The target is a Rieske domain-containing protein from a Bacteroidota bacterium. Its site is a surface of strands and loops on which hydrophobic side chains lie among polar and charged ones.

Target sequence: MNSRKNFINKKQVFPTDAIAKASSKPVFKFHSFIVIGTIMSIAFSFSSCKKDKVYQDIPNVSVNLALQLSLPEFASLNSVGNSVEIAGGYKGILVYHRFQNDFVAFEQACPYDPVEPNSFVEKDASGVIGEDKNCGSKFGLTDGHVINGPATKPLKQYTTDYDAGSRTLYIFN

Starting minibinder, 63 residues: DRLMYNYIYQVGFYQRQIMRTQREIRRERRRSGNPRRLRRLRRELIQAQIMKLKVHIAYYQLA

Predicted starting complex, target first:
């Protein structure tokens, strides 16, 4: 299995949106209508119904928080696999207790449609997946990588630093 | 495929915690065998195993 993805030689060349805005789905697995290709070209030229969703960036918001995990409002965060939602960032911060003394903080704005009012990421019932119920995107909560689209970019993370001695979790950017 | 890679990513994280914690338990038993420290380490091991299982179940339900 571990034959590397070879190469293009850059592991991170993926966001060259400059030209591509291409939706490519080589899913014409069996049979395709060549005539349709011409019509699709013209439609791409004039109607860009998808432009509203594709290149929205999550607004940068200054984050500098200190959570005292001994407080009752954070009691649920004391168990591995649990989370709390706190104010901060653009649409809130999902703080996830990943393992012993190990927390991650995710921006709740979904990277697919960050400005959409009803779009935000919550931990799901499994305890290991973040989900935006508005668009259906799913993310693994160990590091925020996409499991299911339509999102193609991982969750935005904030830096965390946990002082176990004082039980203070610092979250910042 | 994207599901497979994400499953491996998350399982891999907790599997590494399992192996690390198992090594720490063996080291503590050889060194002093402190009962309080062993009890803590065994709880951590169980937590890592539970989280690995949660990842497995979540992936199975997505597939």
């Amino acid at each position: 299995m571990n034959s590397r993805k070879n190469f293009i030689n850059k592991k991170q060349v993926f966001p060259t949106d400059a030209i591509a805005k291409a939706s490519s789905k080589p899913v014409f697995k069996f049979h395709s209508f060549i005539v349709i290709g011409t019509i699709m070209s013209i439609a791409f030229s004039f109607s860009s119904c998808k432009k509203d969703k594709v290149y929205q960036d999550i607004p940068n918001v200054s984050v500098n928080l200190a959570l005292q995990l001994s407080l009752p409002e954070f009691a649920s965060l004391n168990s591995v696999g649990n989370s709390v939602e706190i104010a901060g960032g653009y649409k809130g911060i999902l703080v996830y207790h990943r393992f012993q003394n190990d927390f991650v903080a995710f921006e709740q704005a979904c990277p697919y449609d960050p400005v959409e009012p009803n779009s935000f990421v919550e931990k799901d019932a499994s305890g290991v997946i973040g989900e935006d119920k508005n668009c259906g995107s799913k993310f693994g909560l160990t590091d925020g990588h996409v499991i299911n689209g339509p999102a193609t970019k991982p969750l935005k993370q904030y830096t965390t630093d946990y002082d176990a001695g004082s039980r203070t979790l610092y979250i910042f950017n | 495929d994207r599901l497979m890679y994400n499953y491996i990513y998350q399982v891999g994280f907790y599997q590494r915690q399992i192996m690390r914690t198992q090594r720490e338990i063996r080291r503590e038993r050889r060194r002093s065998g402190n009962p309080r420290r062993l009890r803590r380490l065994r709880r951590e091991l169980i937590q890592a195993q539970i989280m690995k299982l949660k990842v497995h179940i979540a992936y199975y339900q997505l597939a």

Binder helix 1 initially lies against target R98, F99 and the loop running from T142 to I147, while helix 2 reaches target residues including V80, V128 and I129. All structures and effects on binding described here are computed, not measured. Each variant is compared with the parent sequence, meaning the best design up to that point.

The A58R variant looks like a large step backward in predicted binding. The alanine, on helix 2, only grazes target S126, V128 and I129, and with arginine the binder cannot be placed reliably. A long, charged side chain probably does not fit there.

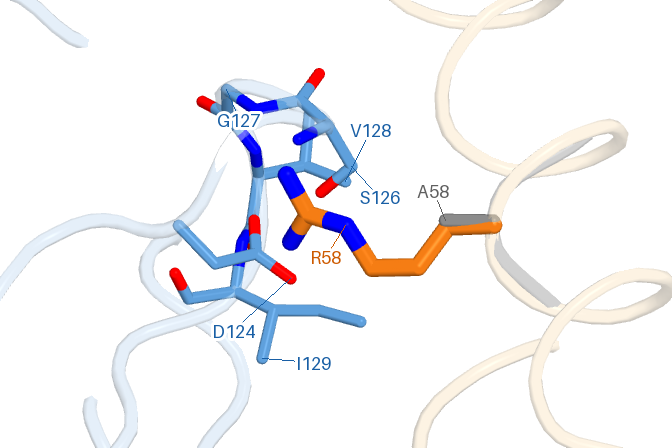
A58R overlaid on the parent pose, with the old side chain gray, the new one orange, and target residues including S126, V128 and I129 blue. Throughout, dashed lines are the polar contacts of just the one model drawn; some don't hold up in repeat predictions, and the text doesn't count them.

Taken alone, R2I is predicted to bind about as tightly as the parent sequence, which is retained. This helix 1 position trades packing against target V146 for a marginal contact with I147, suggesting that the arginine contributes little.

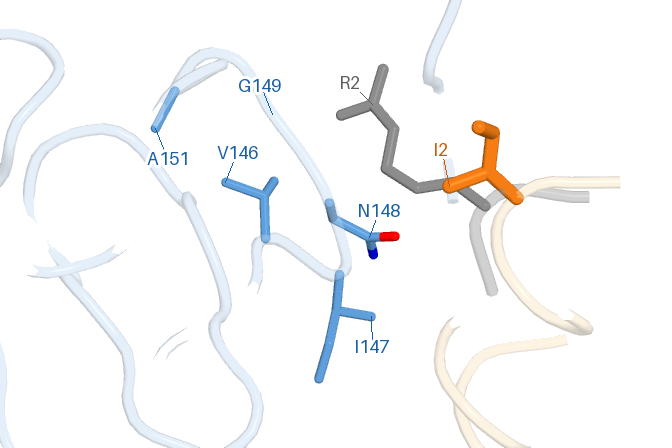
R2I beside target V146 and I147.

With F13H, predicted binding deteriorates sharply. The phenylalanine on helix 1 rests against target R98, F99 and T142, whereas the histidine variant has no dependable bound arrangement. A smaller, more polar ring seems a poor substitute for that hydrophobic surface.

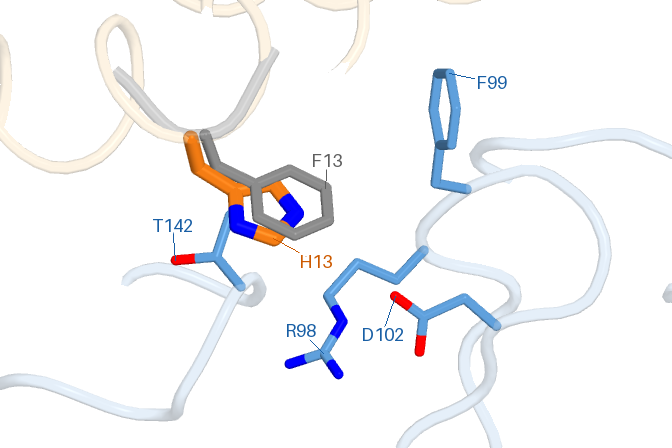
F13H beside target R98, F99 and T142.

L3M amounts to a neutral change in the prediction and is not kept. Leucine and methionine both lie against target I147 from helix 1, so either nonpolar side chain appears to serve.

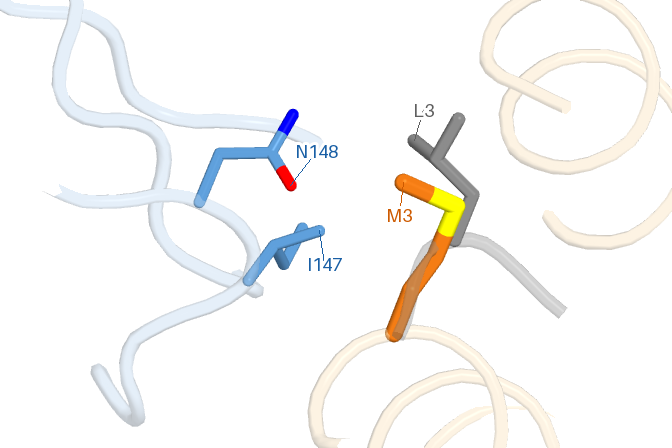
L3M near target I147 and N148.

Y14K renders the modelled binder far less able to hold the target. The helix 1 tyrosine hydrogen-bonds to the backbone of target R98 and packs against F99 and T142. Lysine yields no reliable complex, plausibly because it cannot combine a broad ring with a well-positioned hydroxyl.

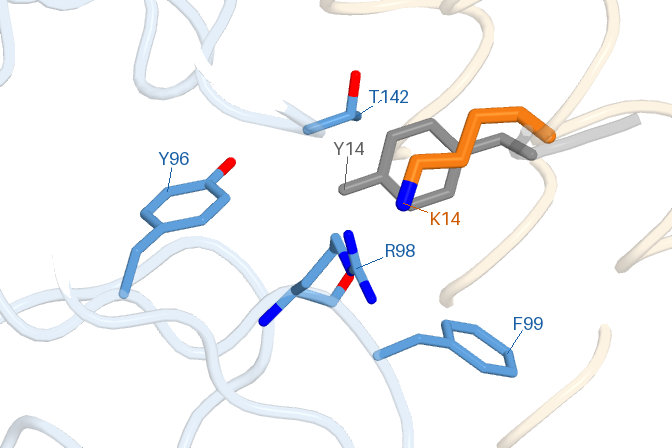
Y14K overlaid on the parent pose, with target R98, F99 and T142.

Y9R greatly strengthens the predicted interaction, and this variant becomes the parent sequence. On helix 1, tyrosine lies against target D143 and H145. Arginine preserves the H145 contact and forms a salt bridge with D143, a pairing of opposite charges that likely drives the gain. Hydrogen bonds also appear from binder Q10 to the target V128 backbone and from binder Y59 to target H145.

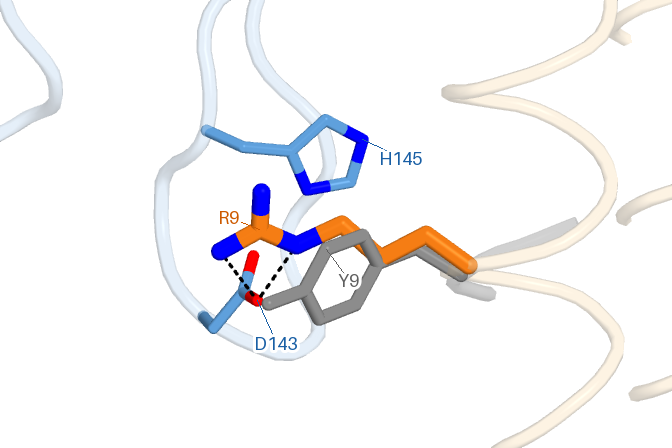
Y9R beside target D143 and H145.

The F13S variant looks much worse in the prediction. Phenylalanine in the new parent contacts target R98 and T142. Serine contacts F99 and T142 instead, and binder A48 loses its packing against target F99. Serine is probably too small to cover this patch.

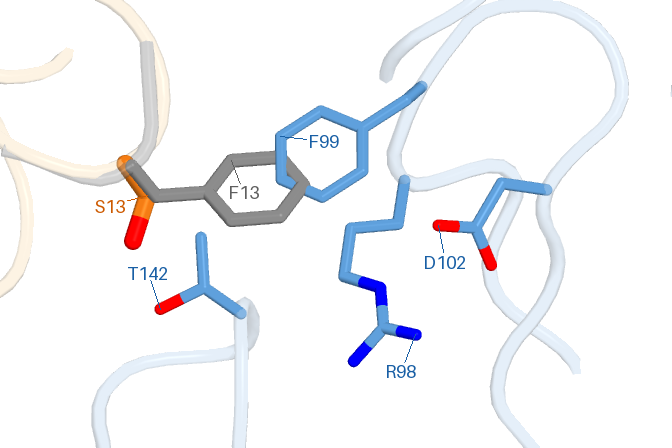
F13S with target R98, F99 and T142.

On its own, L62F is expected to bind far less tightly than the parent sequence. Near the end of helix 2, phenylalanine keeps leucine's contacts with target I129 and K138 and also reaches I147. Although binder N6 gains a hydrogen bond to the I147 backbone, binder Y59 loses its hold on both target H145 and I147. The bulky ring may displace this useful neighbour.

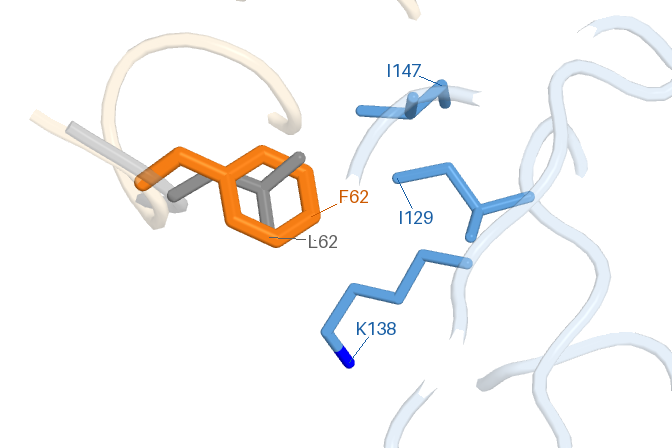
L62F with target I129, K138 and I147, the parent binder overlaid on the new pose.

Modelled binding falls steeply with F13R. The parent's ring packs against target R98 and T142, but the arginine variant cannot be positioned with confidence. Losing the aromatic surface and placing a positive charge near R98 could both contribute.

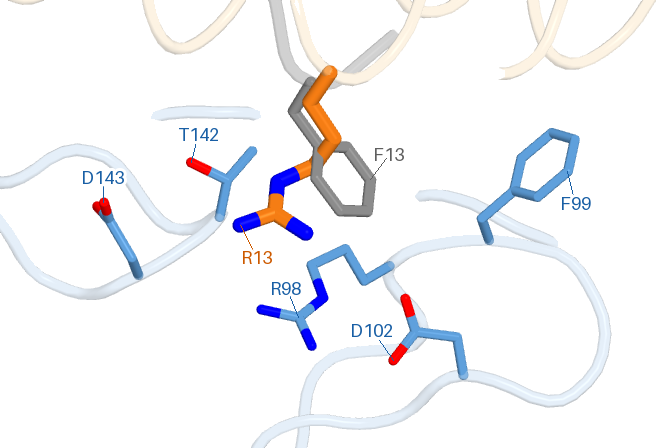
F13R among target R98, F99, D102 and T142.

Q10E is a predicted setback. Glutamate, on helix 1, retains glutamine's packing against target G140, T142 and H145 and hydrogen-bonds to T142 and H145, but loses the bond to the V128 backbone. The binder shifts, separating its Q47 from target V80 and breaking the bond between its Y59 and target H145. Repulsion from nearby target D143 is a plausible cause.

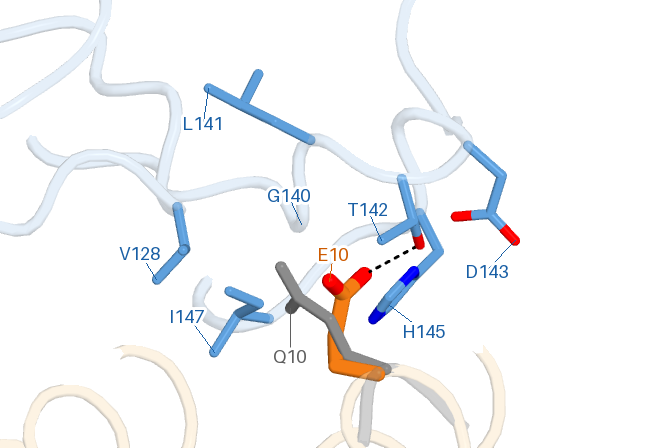
Q10E near target V128, T142, D143 and H145.

F13Y leaves the binder with a weaker computed grip. Tyrosine retains the contacts with target R98 and T142, adds F99, and hydrogen-bonds to R98 and D102. Contacts also rearrange around binder R2, and binder N6 and Q10 stop packing against target H145. The new bonds may not repay the cost of accommodating a polar hydroxyl, though the contacts do not settle this.

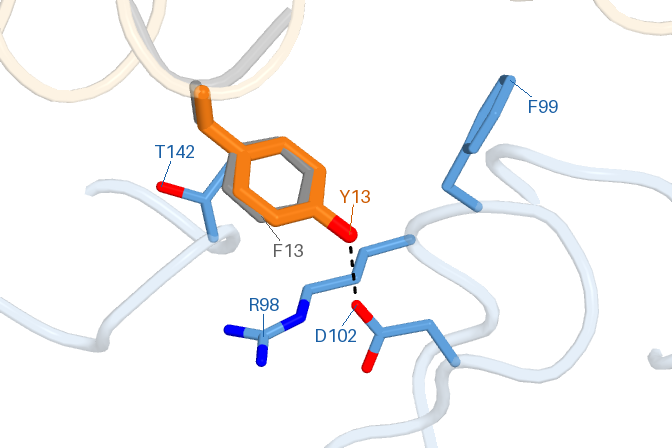
F13Y beside target R98, F99, D102 and T142.

M51T severely weakens the predicted interaction. Methionine extends from helix 2 onto target V80 and G81, whereas threonine only skims these residues, Y96 and V128. Binder Y14 gains a hydrogen bond to target Y96 but loses its packing against F99. The patch seems to need methionine's nonpolar reach.

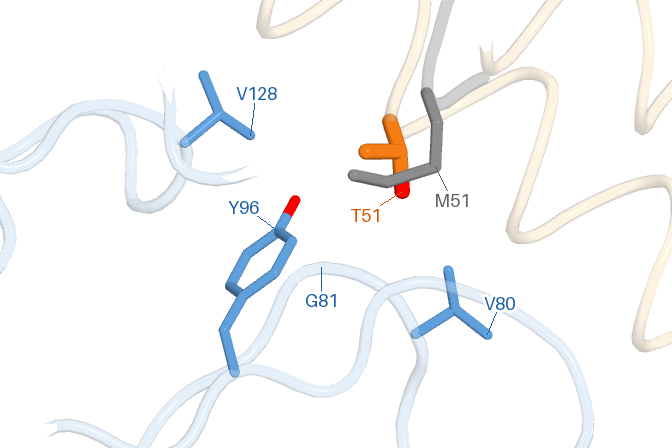
M51T with target V80, G81, Y96 and V128.

The N6S variant looks like an improvement in predicted binding and becomes the parent sequence, carrying Y9R with it. Asparagine on helix 1 rests against target H145 and hydrogen-bonds to the V146 backbone. Serine instead bonds to H145 and packs against I147. Binder Y59 loses its bond to H145, while binder Q10 gains bonds to the backbone of target L141 and T142. The smaller residue may let the helix settle better against this loop.

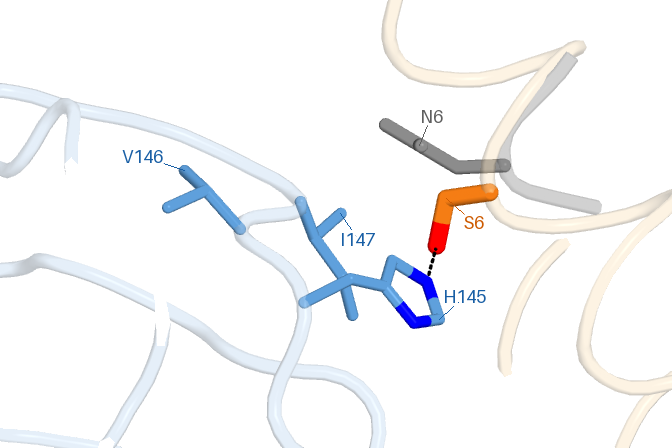
N6S beside target H145, V146 and I147.

In this new background, L3M is expected to bind about as tightly as the parent sequence and is again set aside. Leucine now merely brushes target I147, and methionine makes similarly faint contact with I147 and N148, consistent with a peripheral position.

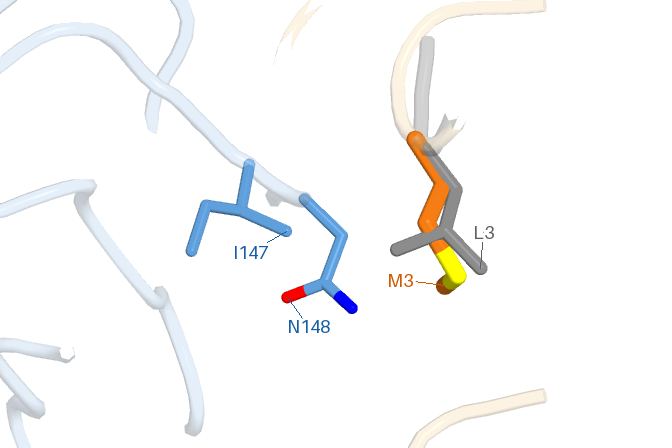
L3M with target I147 and N148.

With F13W, predicted binding holds steady, and the parent is retained. Tryptophan preserves the packing against target R98 and T142 and extends to F99 and D102, while binder Y14 loses its F99 contact. Together with the other replacements here, this suggests a need for a large, mostly nonpolar ring.

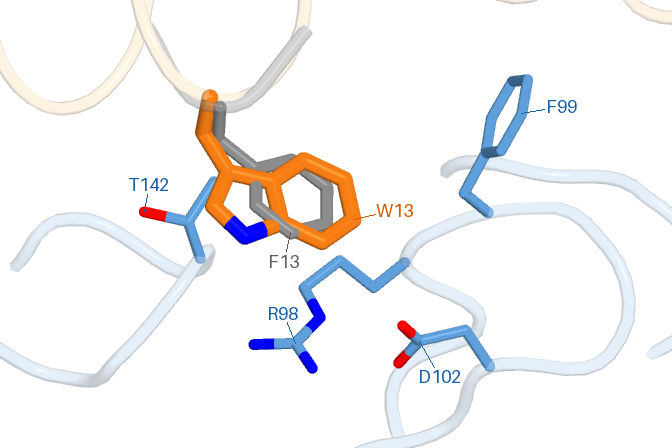
F13W among target R98, F99, D102 and T142.

L62M is computed to be neutral and is not adopted. Methionine keeps the contact with target I129 and exchanges K138 for I147. A flexible chain may be accommodated where the rigid phenylalanine ring is not.

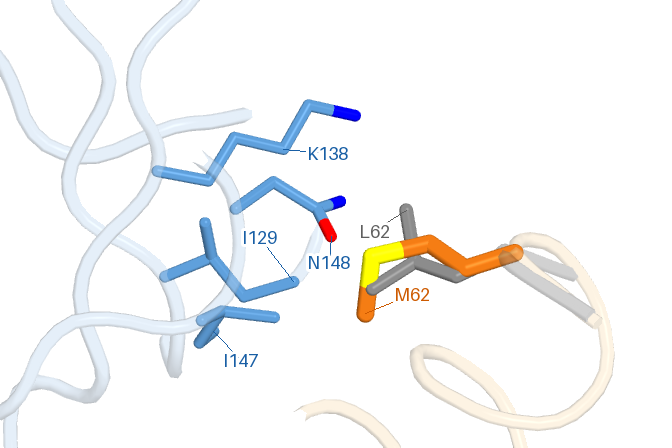
L62M near target I129, K138 and I147.

Q10S makes the modelled binder neither more nor less adherent, so the parent stands. Glutamine hydrogen-bonds to the backbone of target V128, L141 and T142 and packs against G140, T142 and H145, while serine scarcely reaches T142 and H145. The contacts do not explain why this loss is tolerated.

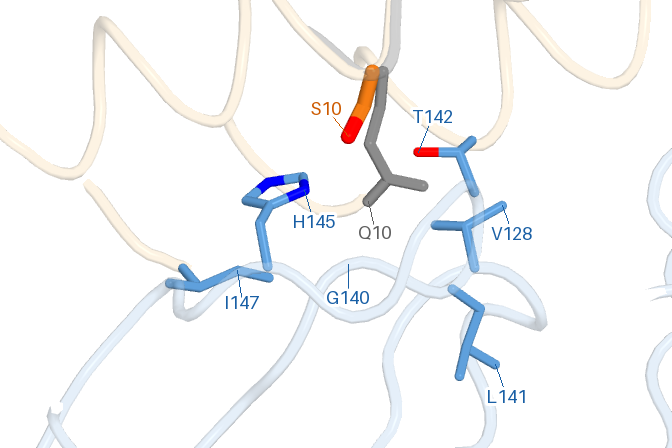
Q10S with target V128, L141, T142 and H145.

Q47E leaves the predicted interaction essentially unchanged and is not kept. On helix 2, glutamine lies at the fringe of target V80, F99 and Q100. Glutamate gains a hydrogen bond to Q100, but binder Y14 loses its packing against target F99, and these effects may cancel.

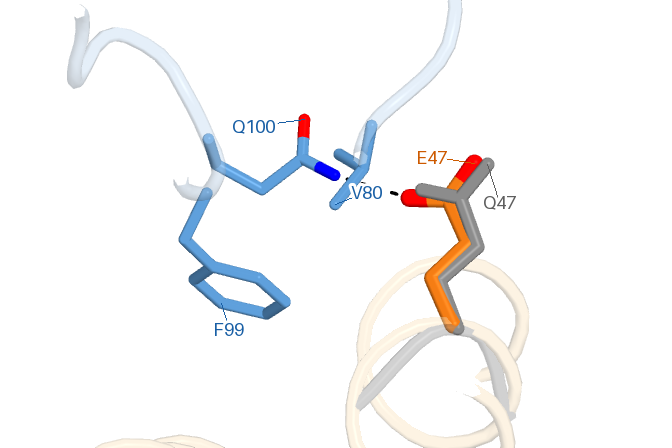
Q47E with target V80, F99 and Q100, the parent binder overlaid on the new pose.

The best design overall combines Y9R and N6S. Its interface is modelled with confidence, and it is predicted to bind far better than the starting design.

Final sequence: DRLMYSYIRQVGFYQRQIMRTQREIRRERRRSGNPRRLRRLRRELIQAQIMKLKVHIAYYQLA

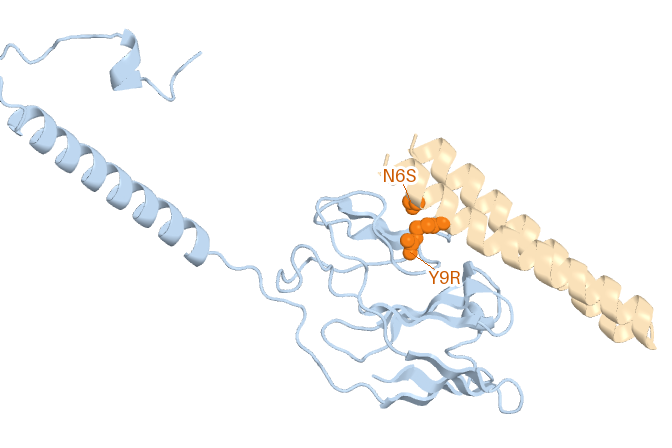
The whole final complex, with the target pale blue, the binder pale orange and the side chains that differ from the start shown as orange spheres.

Against this target, the predictions favor a binder that pairs polar contacts along the loop around target D143 and H145 with hydrophobic packing beside it. On helix 1, this means arginine at position 9 to meet D143 and a small hydrogen-bonding serine at position 6 to meet H145. Facing target R98, F99 and T142, they favor phenylalanine or tryptophan at position 13 and retaining tyrosine at position 14. On helix 2, they favor methionine at position 51 over target V80 and G81, a small residue such as alanine at position 58, and leucine or methionine at position 62 against target I129.

Binder positions 2, 3 and 47 tolerate the replacements tried, and position 10 accepts uncharged glutamine or serine. The predictions disfavor a negative charge at position 10, small or more polar residues at 13, lysine at 14, a short polar side chain at 51, arginine at 58 and phenylalanine at 62. Additional contacts do not by themselves improve predicted binding, particularly when neighbouring residues lose theirs in exchange.